# Shaping a nanobody against a DUF5776 protein

The target is a DUF5776 domain-containing protein from Levilactobacillus parabrevis, possibly just one domain of it.

Target sequence: MTYVYTKNVATTFKPFMIYAKQGLYRYSRPTFKKNQRLAYVKHQPRIKAQTFKVVGTAQSTKGRTRYLLADGSYVTARANFVANLYWQGKDYQKLRVINPKGTYEYKQPTFNKTKRATYLKKGTVVKVKRLVRHGYMTRYQLTNGHYLTGNKQWVSVK

Starting nanobody: QVQLVESGGGLVQAGGSLRLSCTASGYTSGITLMAWYRQAPGKERELVAAINKWGHIIYADSVKGRFTISRDNTKNTVSLQMDSLKPEDTAVYYCNAHIHYGPGSPGPDFWGQGTQVTVSS

Computed backbone of the complex, before any changes:
């Protein structure tokens, strides 16, 4: 979770991305009654799992935290059902490319086509130097100085 | 594209009321969530109120019971009625809208230019 509450500091919600780990419903309200169901999101493998942008939180009538999505709907915040789309660990040693499309290393943490460097095919393992952040996205600086996405649909921790 | 234009700001005495309006134009059928944020000088922008397309509303704790958000879908307008205003409500108020292109396809959000609200003691 990229939102951090600290005393005497900002209380502003910072959006972040999640993916569905299991089947779940999207709801029109945080109370999650059957007549409030908007759609079922079926379970899919992580590479193909549906992703969502969280733009806020709300409480159910029983005090359960719900994620407010950018589409205006609500989903569970339970860790069994959703997780941050990006790897968050600071001490990973290696990453493996898992997406069939492969991915690129980039020369800087802001990813754009003019800063692309090495293409990495599925299965490639790279060594990590350190974690870097770019907004709600994590990047991993590699030992060669380039940056790789922390997106769990593109890479896995080795 | 969505354009958002706020109106209704101004100077008001503590205890008074103002009504802000935000009118959306452009690709308004894709709007799923509209909100009001505010930013006081030297402070971070904070959520004031939000309304989703199914009518569910959330408020910041600091404004509950004093502010009311409403939405007029026929005019693509969201309004914020601000009652019992306090000096700490002084800020630039921004309208915000989120676009959704379809299931699993969140679009960008858009911001208005803001309208100043000043509450004198």
């Amino acid at each position: 979770m990229t939102y951090v509450y600290t005393k005497n500091v900002a209380t502003t919600f910072k959006p972040f991305m999640i993916y569905a780990k299991q089947g779940l419903y999207r709801y029109s309200r945080p109370t999650f009654k059957k007549n409030q169901r908007l759609a079922y999101v079926k379970h899919q493998p992580r590479i193909k799992a549906q992703t969502f942008k969280v733009v806020g939180t709300a409480q159910s009538t029983k005090g359960r935290t719900r994620y407010l999505l950018a589409d205006g709907s609500y989903v569970t915040a339970r860790a069994n059902f959703v997780a941050n789309l990006y790897w968050q660990g600071k001490d990973y040693q290696k990453l493996r490319v898992i997406n069939p499309k492969g991915t690129y290393e980039y020369k800087q943490p802001t990813f754009n086509k003019t800063k692309r460097a090495t293409y990495l095919k599925k299965g490639t393992v790279v060594k990590v130097k350190r974690l870097v952040r770019h907004g709600y996205m994590t990047r991993y600086q590699l030992t060669n100085g380039h940056y790789l996405t922390g997106n769990k649909q593109w890479v896995s921790v080795k | 594209q969505v354009q958002l234009v706020e109106s209704g700001g101004g100077l008001v005495q503590a205890g008074g009321s103002l009504r802000l309006s935000c009118t959306a134009s452009g690709y308004t059928s894709g709007i799923t969530l509209m909100a009001w944020y505010r930013q006081a000088p030297g402070k971070e922008r904070e959520l004031v109120a939000a309304i989703n397309k199914w009518g569910h509303i959330i408020y910041a704790d600091s404004v509950k019971g004093r502010f009311t958000i409403s939405r007029d879908n026929t005019k693509n307008t969201v309004s914020l009625q601000m009652d019992s205003l306090k000096p700490e409500d002084t800020a630039v108020y921004y309208c915000n809208a989120h676009i959704h292109y379809g299931p699993g396809s969140p679009g960008p959000d858009f911001w208005g230019q803001g309208t100043q609200v000043t509450v004198s003691s």

Numbering is sequential along each chain, with no antibody scheme. Nothing here was measured: structures and outcomes alike come from computational prediction.

The site combines target strands, carrying Leu38, Val55, Leu68 and Gly72 to Tyr74, with loops at Ser28 to Pro30 and Ala70 to Asp71. All three of the nanobody's binding loops, CDR1 to CDR3, reach it. Each round mutates the working design, the best nanobody so far, and is judged against it.

## Round 1: W54H and P106T

What happens with histidine at position 54 in CDR2 and threonine at 106 in CDR3? The pair is predicted to destabilize the complex severely, leaving no reliable binding mode. Trp54 lies against the target's Ser28, Leu38, Gly72 and Ser73, with a backbone hydrogen bond to Arg29, while Pro106 only grazes target Ala70. Losing the broad ring is a plausible cause, but the mutations are not separated.

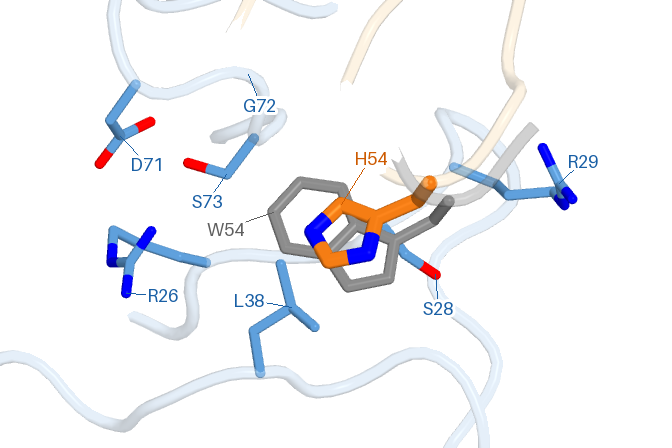
W54H near target Ser28, Arg29, Leu38 and Gly72, with the old side chain gray, the new one orange and target residues blue. Here and below, any dashes link polar atoms that lie close in one sampled model; a bond that most other predictions lack is treated as absent in the text.

## Round 2: L33W

How does tryptophan fare at position 33 in CDR1? The modelled interaction gets much weaker, and the nanobody's placement becomes uncertain. Leu33 rests on the target's Leu68 and Gly72, where a rigid double ring probably lacks room.

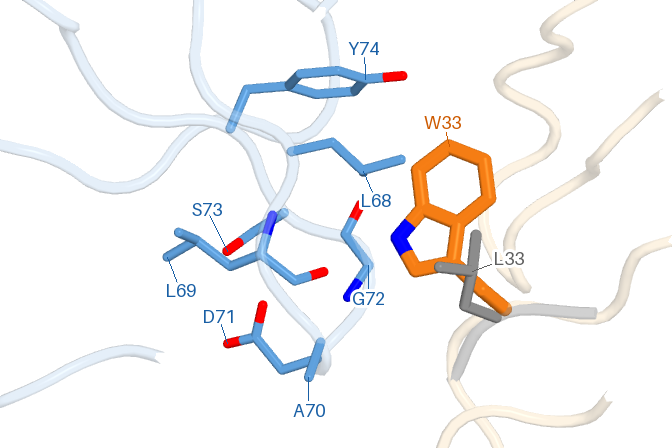
L33W laid onto the earlier pose, near target Leu68, Ala70 and Gly72.

## Round 3: P106Y

What does tyrosine do at position 106? It is predicted to stabilize the complex, and P106Y enters the working design. Where proline merely brushes the target's Ala70, tyrosine lies against Phe52, Lys53 and Ala70. An aromatic ring suits a neighbouring phenylalanine and the hydrocarbon stem of a lysine, which likely explains the gain.

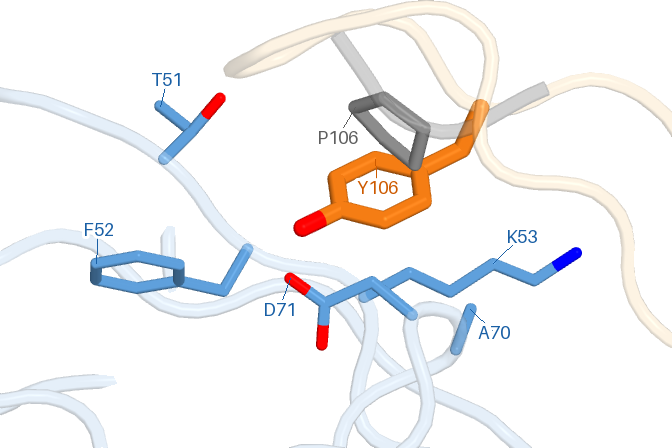
P106Y beside target Phe52, Lys53 and Ala70.

## Round 4: H98V

What follows when CDR3's His98 becomes valine? The modelled interaction gets weaker. Histidine touches the target's Val55, whereas the shorter valine meets Ala70 instead. Binder Asp109 gains a salt bridge with target Lys53, but hydrogen bonds disappear between binder Thr32 and target Ala70, and between binder Arg45 and target Thr12. Reaching Val55 may help seat the nanobody.

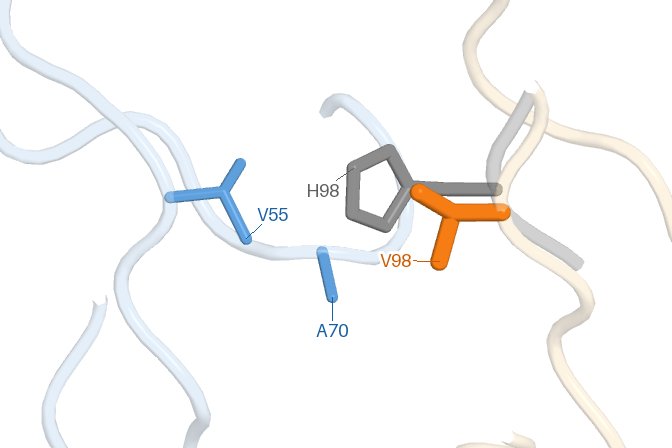
H98V beside target Val55 and Ala70.

## Round 5: I99V

What is the effect of shortening CDR3's Ile99 to valine? Predicted stability is essentially unchanged, and isoleucine stays. Neither side chain keeps in contact with the target, so a methyl group here probably matters little.

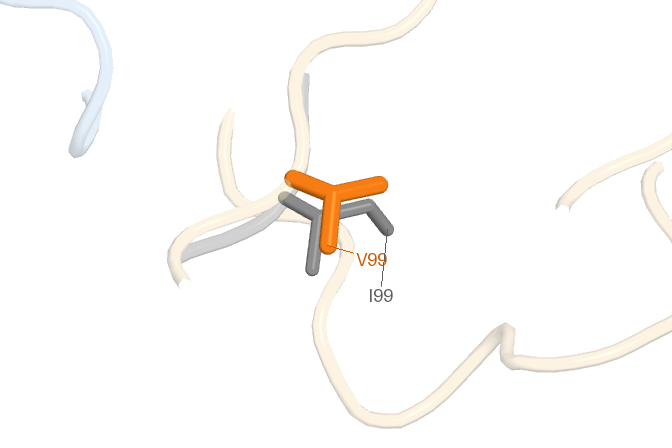
I99V, with no target residue close enough to draw.

## Round 6: L33M

How does methionine compare with leucine at position 33? It is predicted to destabilize the complex. Both touch the target's Leu68 and Gly72, so the contacts do not explain the difference. Flexible, unbranched methionine may fill the space less snugly.

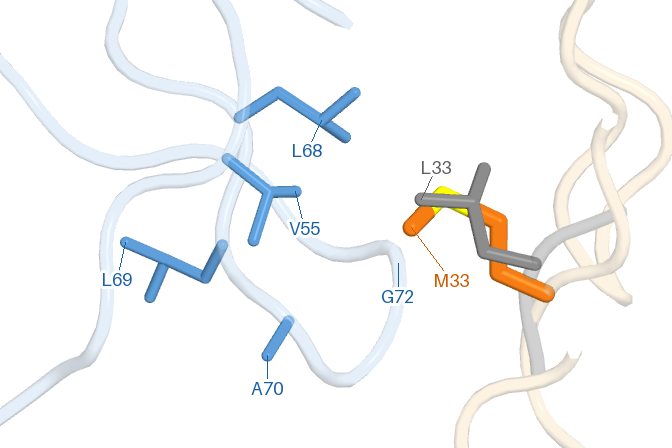
L33M beside target Leu68 and Gly72.

## Round 7: T32I

What comes of replacing CDR1's Thr32 with isoleucine? The modelled interaction weakens drastically, with no dependable arrangement of the partners. Threonine sits against the target's Asp71 and hydrogen-bonds to the backbone of Ala70 and Asp71. Isoleucine is bulkier and has no hydroxyl, and this round alone cannot tell which matters.

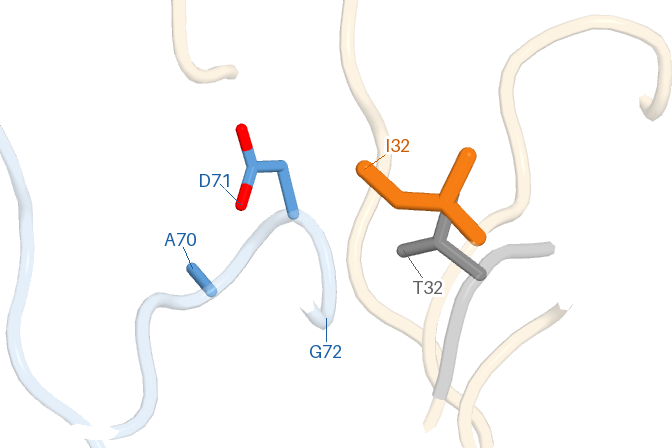
T32I near target Ala70, Asp71 and Gly72.

## Round 8: L33V

And valine at position 33? The modelled interaction gets weaker. Valine keeps the target's Leu68 but no longer reaches Gly72, and binder Arg45 loses its backbone hydrogen bond to target Thr12. The side chain seems too short to span this patch.

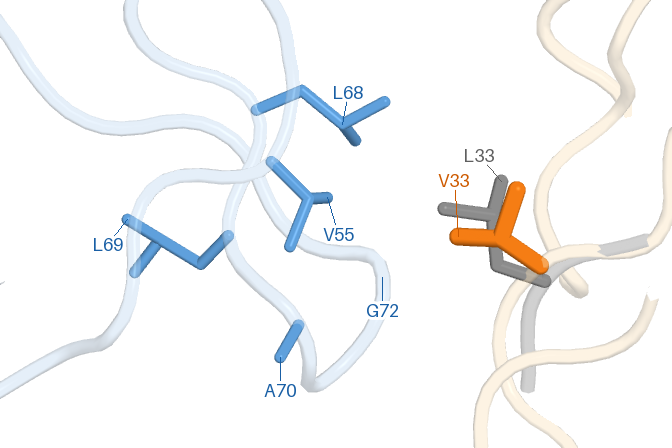
L33V near target Leu68 and Gly72.

## Round 9: P103V and Y106W

What do valine at 103 and tryptophan at 106 do to CDR3? Together they leave predicted stability about level, and neither is kept. Position 103 skims the target's Gln50 either way. Trp106 retains tyrosine's contacts with target Phe52, Lys53 and Ala70, adding Asp71 and a hydrogen bond to the Thr51 backbone. Another polar aromatic ring appears to fit, though the mutations could offset each other.

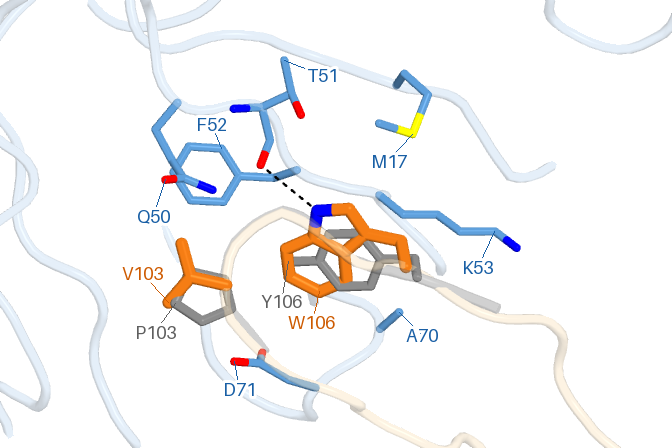
Y106W and P103V near target Gln50, Thr51, Phe52 and Lys53.

## Round 10: L33K

How does the interface respond to lysine at position 33? The mutation is predicted to destabilize the complex. Lysine leaves the target's Leu68, lying against Ala70 and Gly72 and hydrogen-bonding to the Ala70 backbone. The nanobody shifts: its His98 gains target Asp71, but its Trp54 leaves Gly72, and its Thr32 and Arg45 lose hydrogen bonds to Ala70 and Thr12, respectively. A charged tip seems a poor trade for hydrophobic contact.

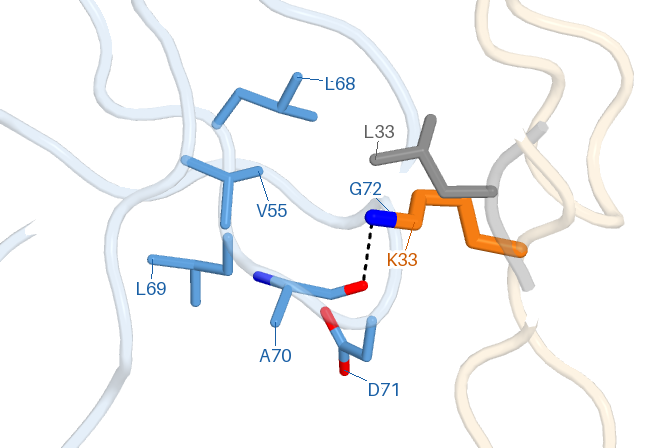
L33K near target Leu68, Ala70 and Gly72.

## Round 11: T32V

What does valine do at position 32? The modelled interaction gets stronger, and T32V joins the working design. Valine stays against the target's Asp71 but gives up threonine's hydrogen bonds, and binder His100 loses touch with Asp71, so the contacts do not explain the gain. Since valine is about threonine's size, isoleucine's trouble in round 7 was probably bulk.

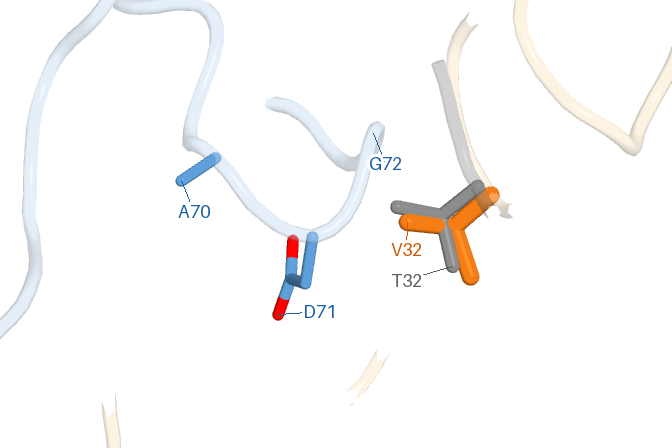
T32V beside target Ala70, Asp71 and Gly72.

## Round 12: W54M and G55P

What happens to CDR2 with methionine at 54 and proline at 55? A large destabilization is predicted, and no trustworthy complex emerges. Methionine lacks the flat face that Trp54 spreads over the target's Ser28, Leu38, Gly72 and Ser73. Gly55 hardly meets target Arg29, but proline there restricts the backbone and could bend the loop. Either mutation may be responsible.

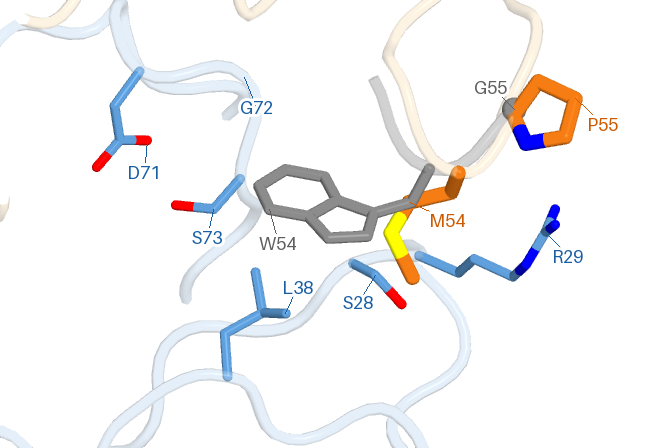
W54M and G55P laid onto the earlier pose, near target Ser28, Arg29, Leu38 and Gly72.

## Round 13: D109Q

What if CDR3's Asp109 becomes glutamine? The modelled interaction gets weaker. Aspartate has no lasting target contact, while glutamine brushes the target's Lys53, and binder His100 returns to target Asp71. These changes do not account for the loss, though removing a negative charge near Lys53 might.

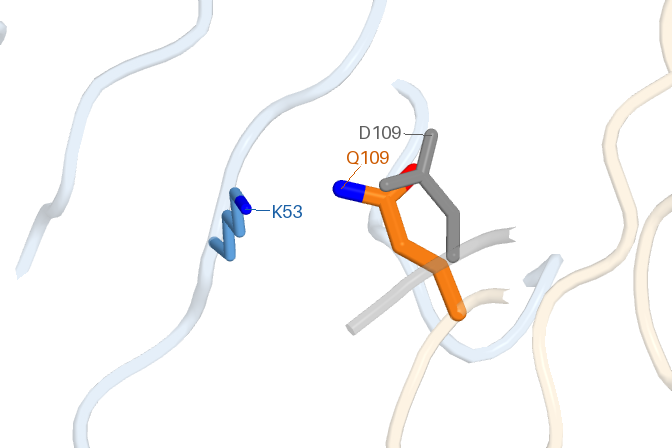
D109Q near target Lys53.

## Round 14: I99V

How does I99V behave now that Val32 is present? Predicted stability again holds steady, and isoleucine remains. Position 99 still makes no persistent contact with the target.

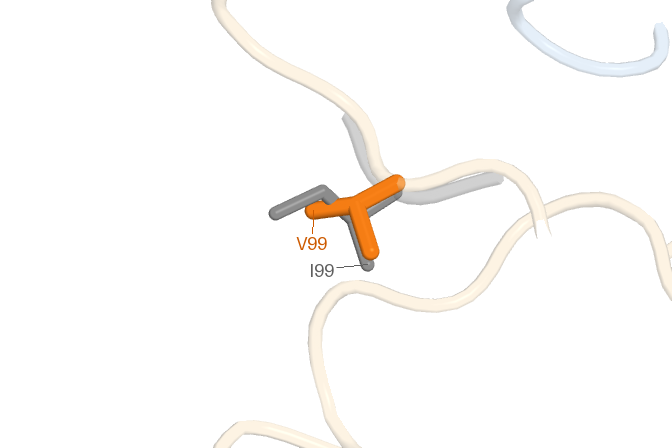
I99V, with no target residue within drawing distance.

## Round 15: Y106F

What follows from phenylalanine at position 106? It is predicted to destabilize the complex. In the current working design, Tyr106 contacts the target's Met17, Thr51, Phe52 and Lys53, whereas phenylalanine meets only Met17 and Ala70. Binder Glu44 also lets go of target Thr12, while binder Glu46 gains Thr12 and binder Ile58 gains target Leu68. Tyrosine's hydroxyl, the only chemical difference, probably helps position the ring.

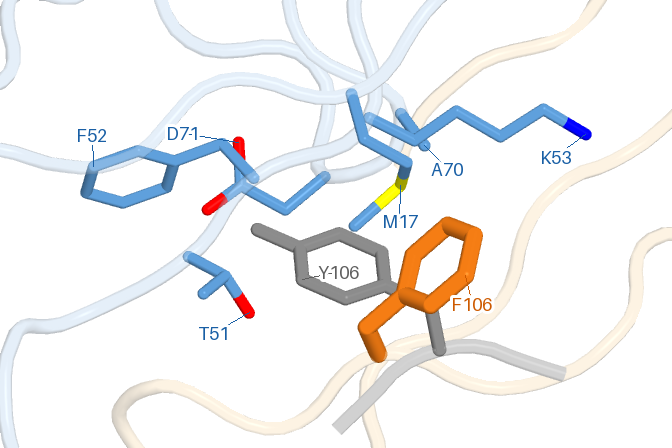
Y106F near target Met17, Thr51, Phe52 and Lys53.

## Round 16: N52D and Y106Q

How do aspartate at 52 in CDR2 and glutamine at 106 fare together? The modelled interaction gets far weaker, and the binding mode is unresolved. Asn52 rests on the target's Gly72 and hydrogen-bonds to the backbone of Ser28 and Gly72. Aspartate adds a charge and cannot donate side-chain hydrogen bonds, while glutamine removes the ring beside target Phe52 and Lys53. Both could contribute.

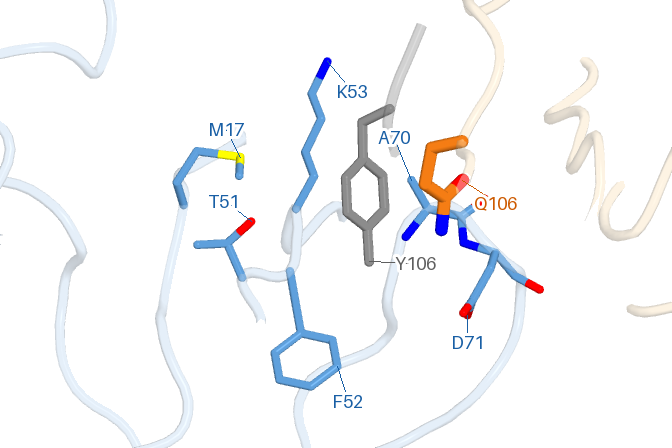
Y106Q laid onto the earlier pose, near target Met17, Phe52 and Lys53.

## Round 17: L33P

What about proline at position 33? It is predicted to destabilize the complex greatly, with no convincing placement of the nanobody. Proline lacks leucine's reach toward the target's Leu68 and Gly72, and its ring may distort the CDR1 backbone.

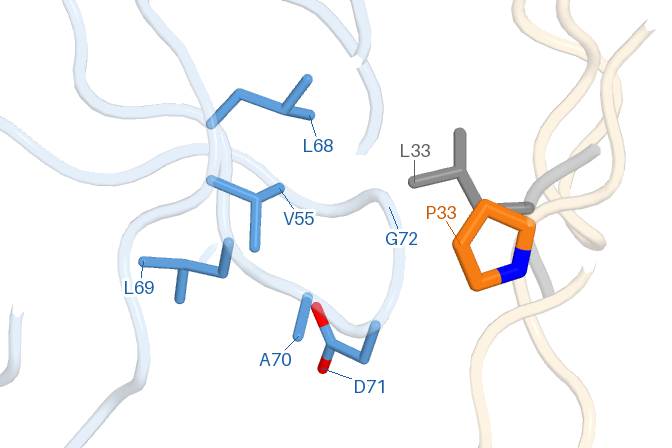
L33P near target Leu68 and Gly72.

## Round 18: H98R and D109Q

What results from arginine at 98 with glutamine at 109? The pair is predicted to stabilize the complex, and both are kept. Arg98 retains histidine's contact with the target's Val55, drops Ala70 and comes near the similarly charged Lys53. Gln109 lightly brushes target Tyr5 and Thr6. As the nanobody shifts, its framework residue Tyr37 gains target Thr11, and its Glu44 moves from Thr12 to Ala10 and Thr11.

D109Q alone weakened the modelled interaction in round 13, so arginine makes the difference in this pair, although it is untested without Gln109. The new framework contacts may outweigh the charge repulsion.

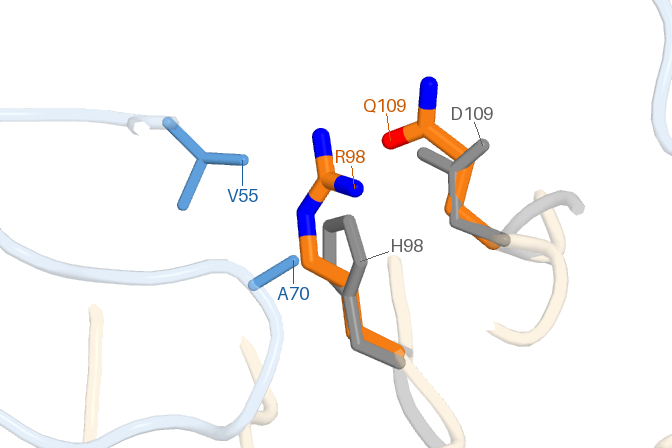
H98R and D109Q, with the old binder laid onto the new pose, near target Val55 and Ala70.

## The resulting design

The best design carries T32V, H98R, P106Y and D109Q. Its modelled interaction is much stronger than the starting nanobody's, and its interface is confidently predicted.

Final sequence: QVQLVESGGGLVQAGGSLRLSCTASGYTSGIVLMAWYRQAPGKERELVAAINKWGHIIYADSVKGRFTISRDNTKNTVSLQMDSLKPEDTAVYYCNARIHYGPGSYGPQFWGQGTQVTVSS

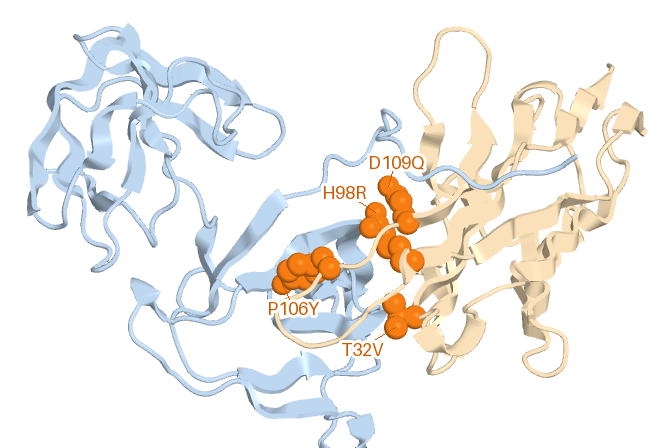
The whole complex, with the target pale blue, the binder pale orange and side chains that differ from the start as orange spheres.

## What this target wants from a binder

In CDR1, the predictions favor a compact valine at 32 against the target's Asp71, and leucine at 33 against its Leu68. They disfavor isoleucine at 32 and the larger, shorter, more flexible or charged replacements tried at 33.

In CDR2, they support keeping Asn52 for hydrogen bonds to the target backbone and Trp54 for broad contact, although both were only changed alongside other mutations. Binder His56, against target Arg29, Pro30 and Tyr74, is untested.

In CDR3, they favor an aromatic ring with a polar group at 106. The final Tyr106 lies against the target's Met17, Phe52 and Lys53 and hydrogen-bonds to the backbone of Thr51 and Phe52, while phenylalanine does worse. Position 98 appears to need enough length to reach target Val55. Arg98 with Gln109 is favored, but Gln109 alone is best avoided.

The final model also rests the binder's framework, including Tyr37, Glu44 to Glu46 and Trp111, on target Val9 to Thr12, with a salt bridge from binder Glu44 to target Lys14. No round mutates these residues, so the predictions suggest preserving that surface without showing which side chains it requires.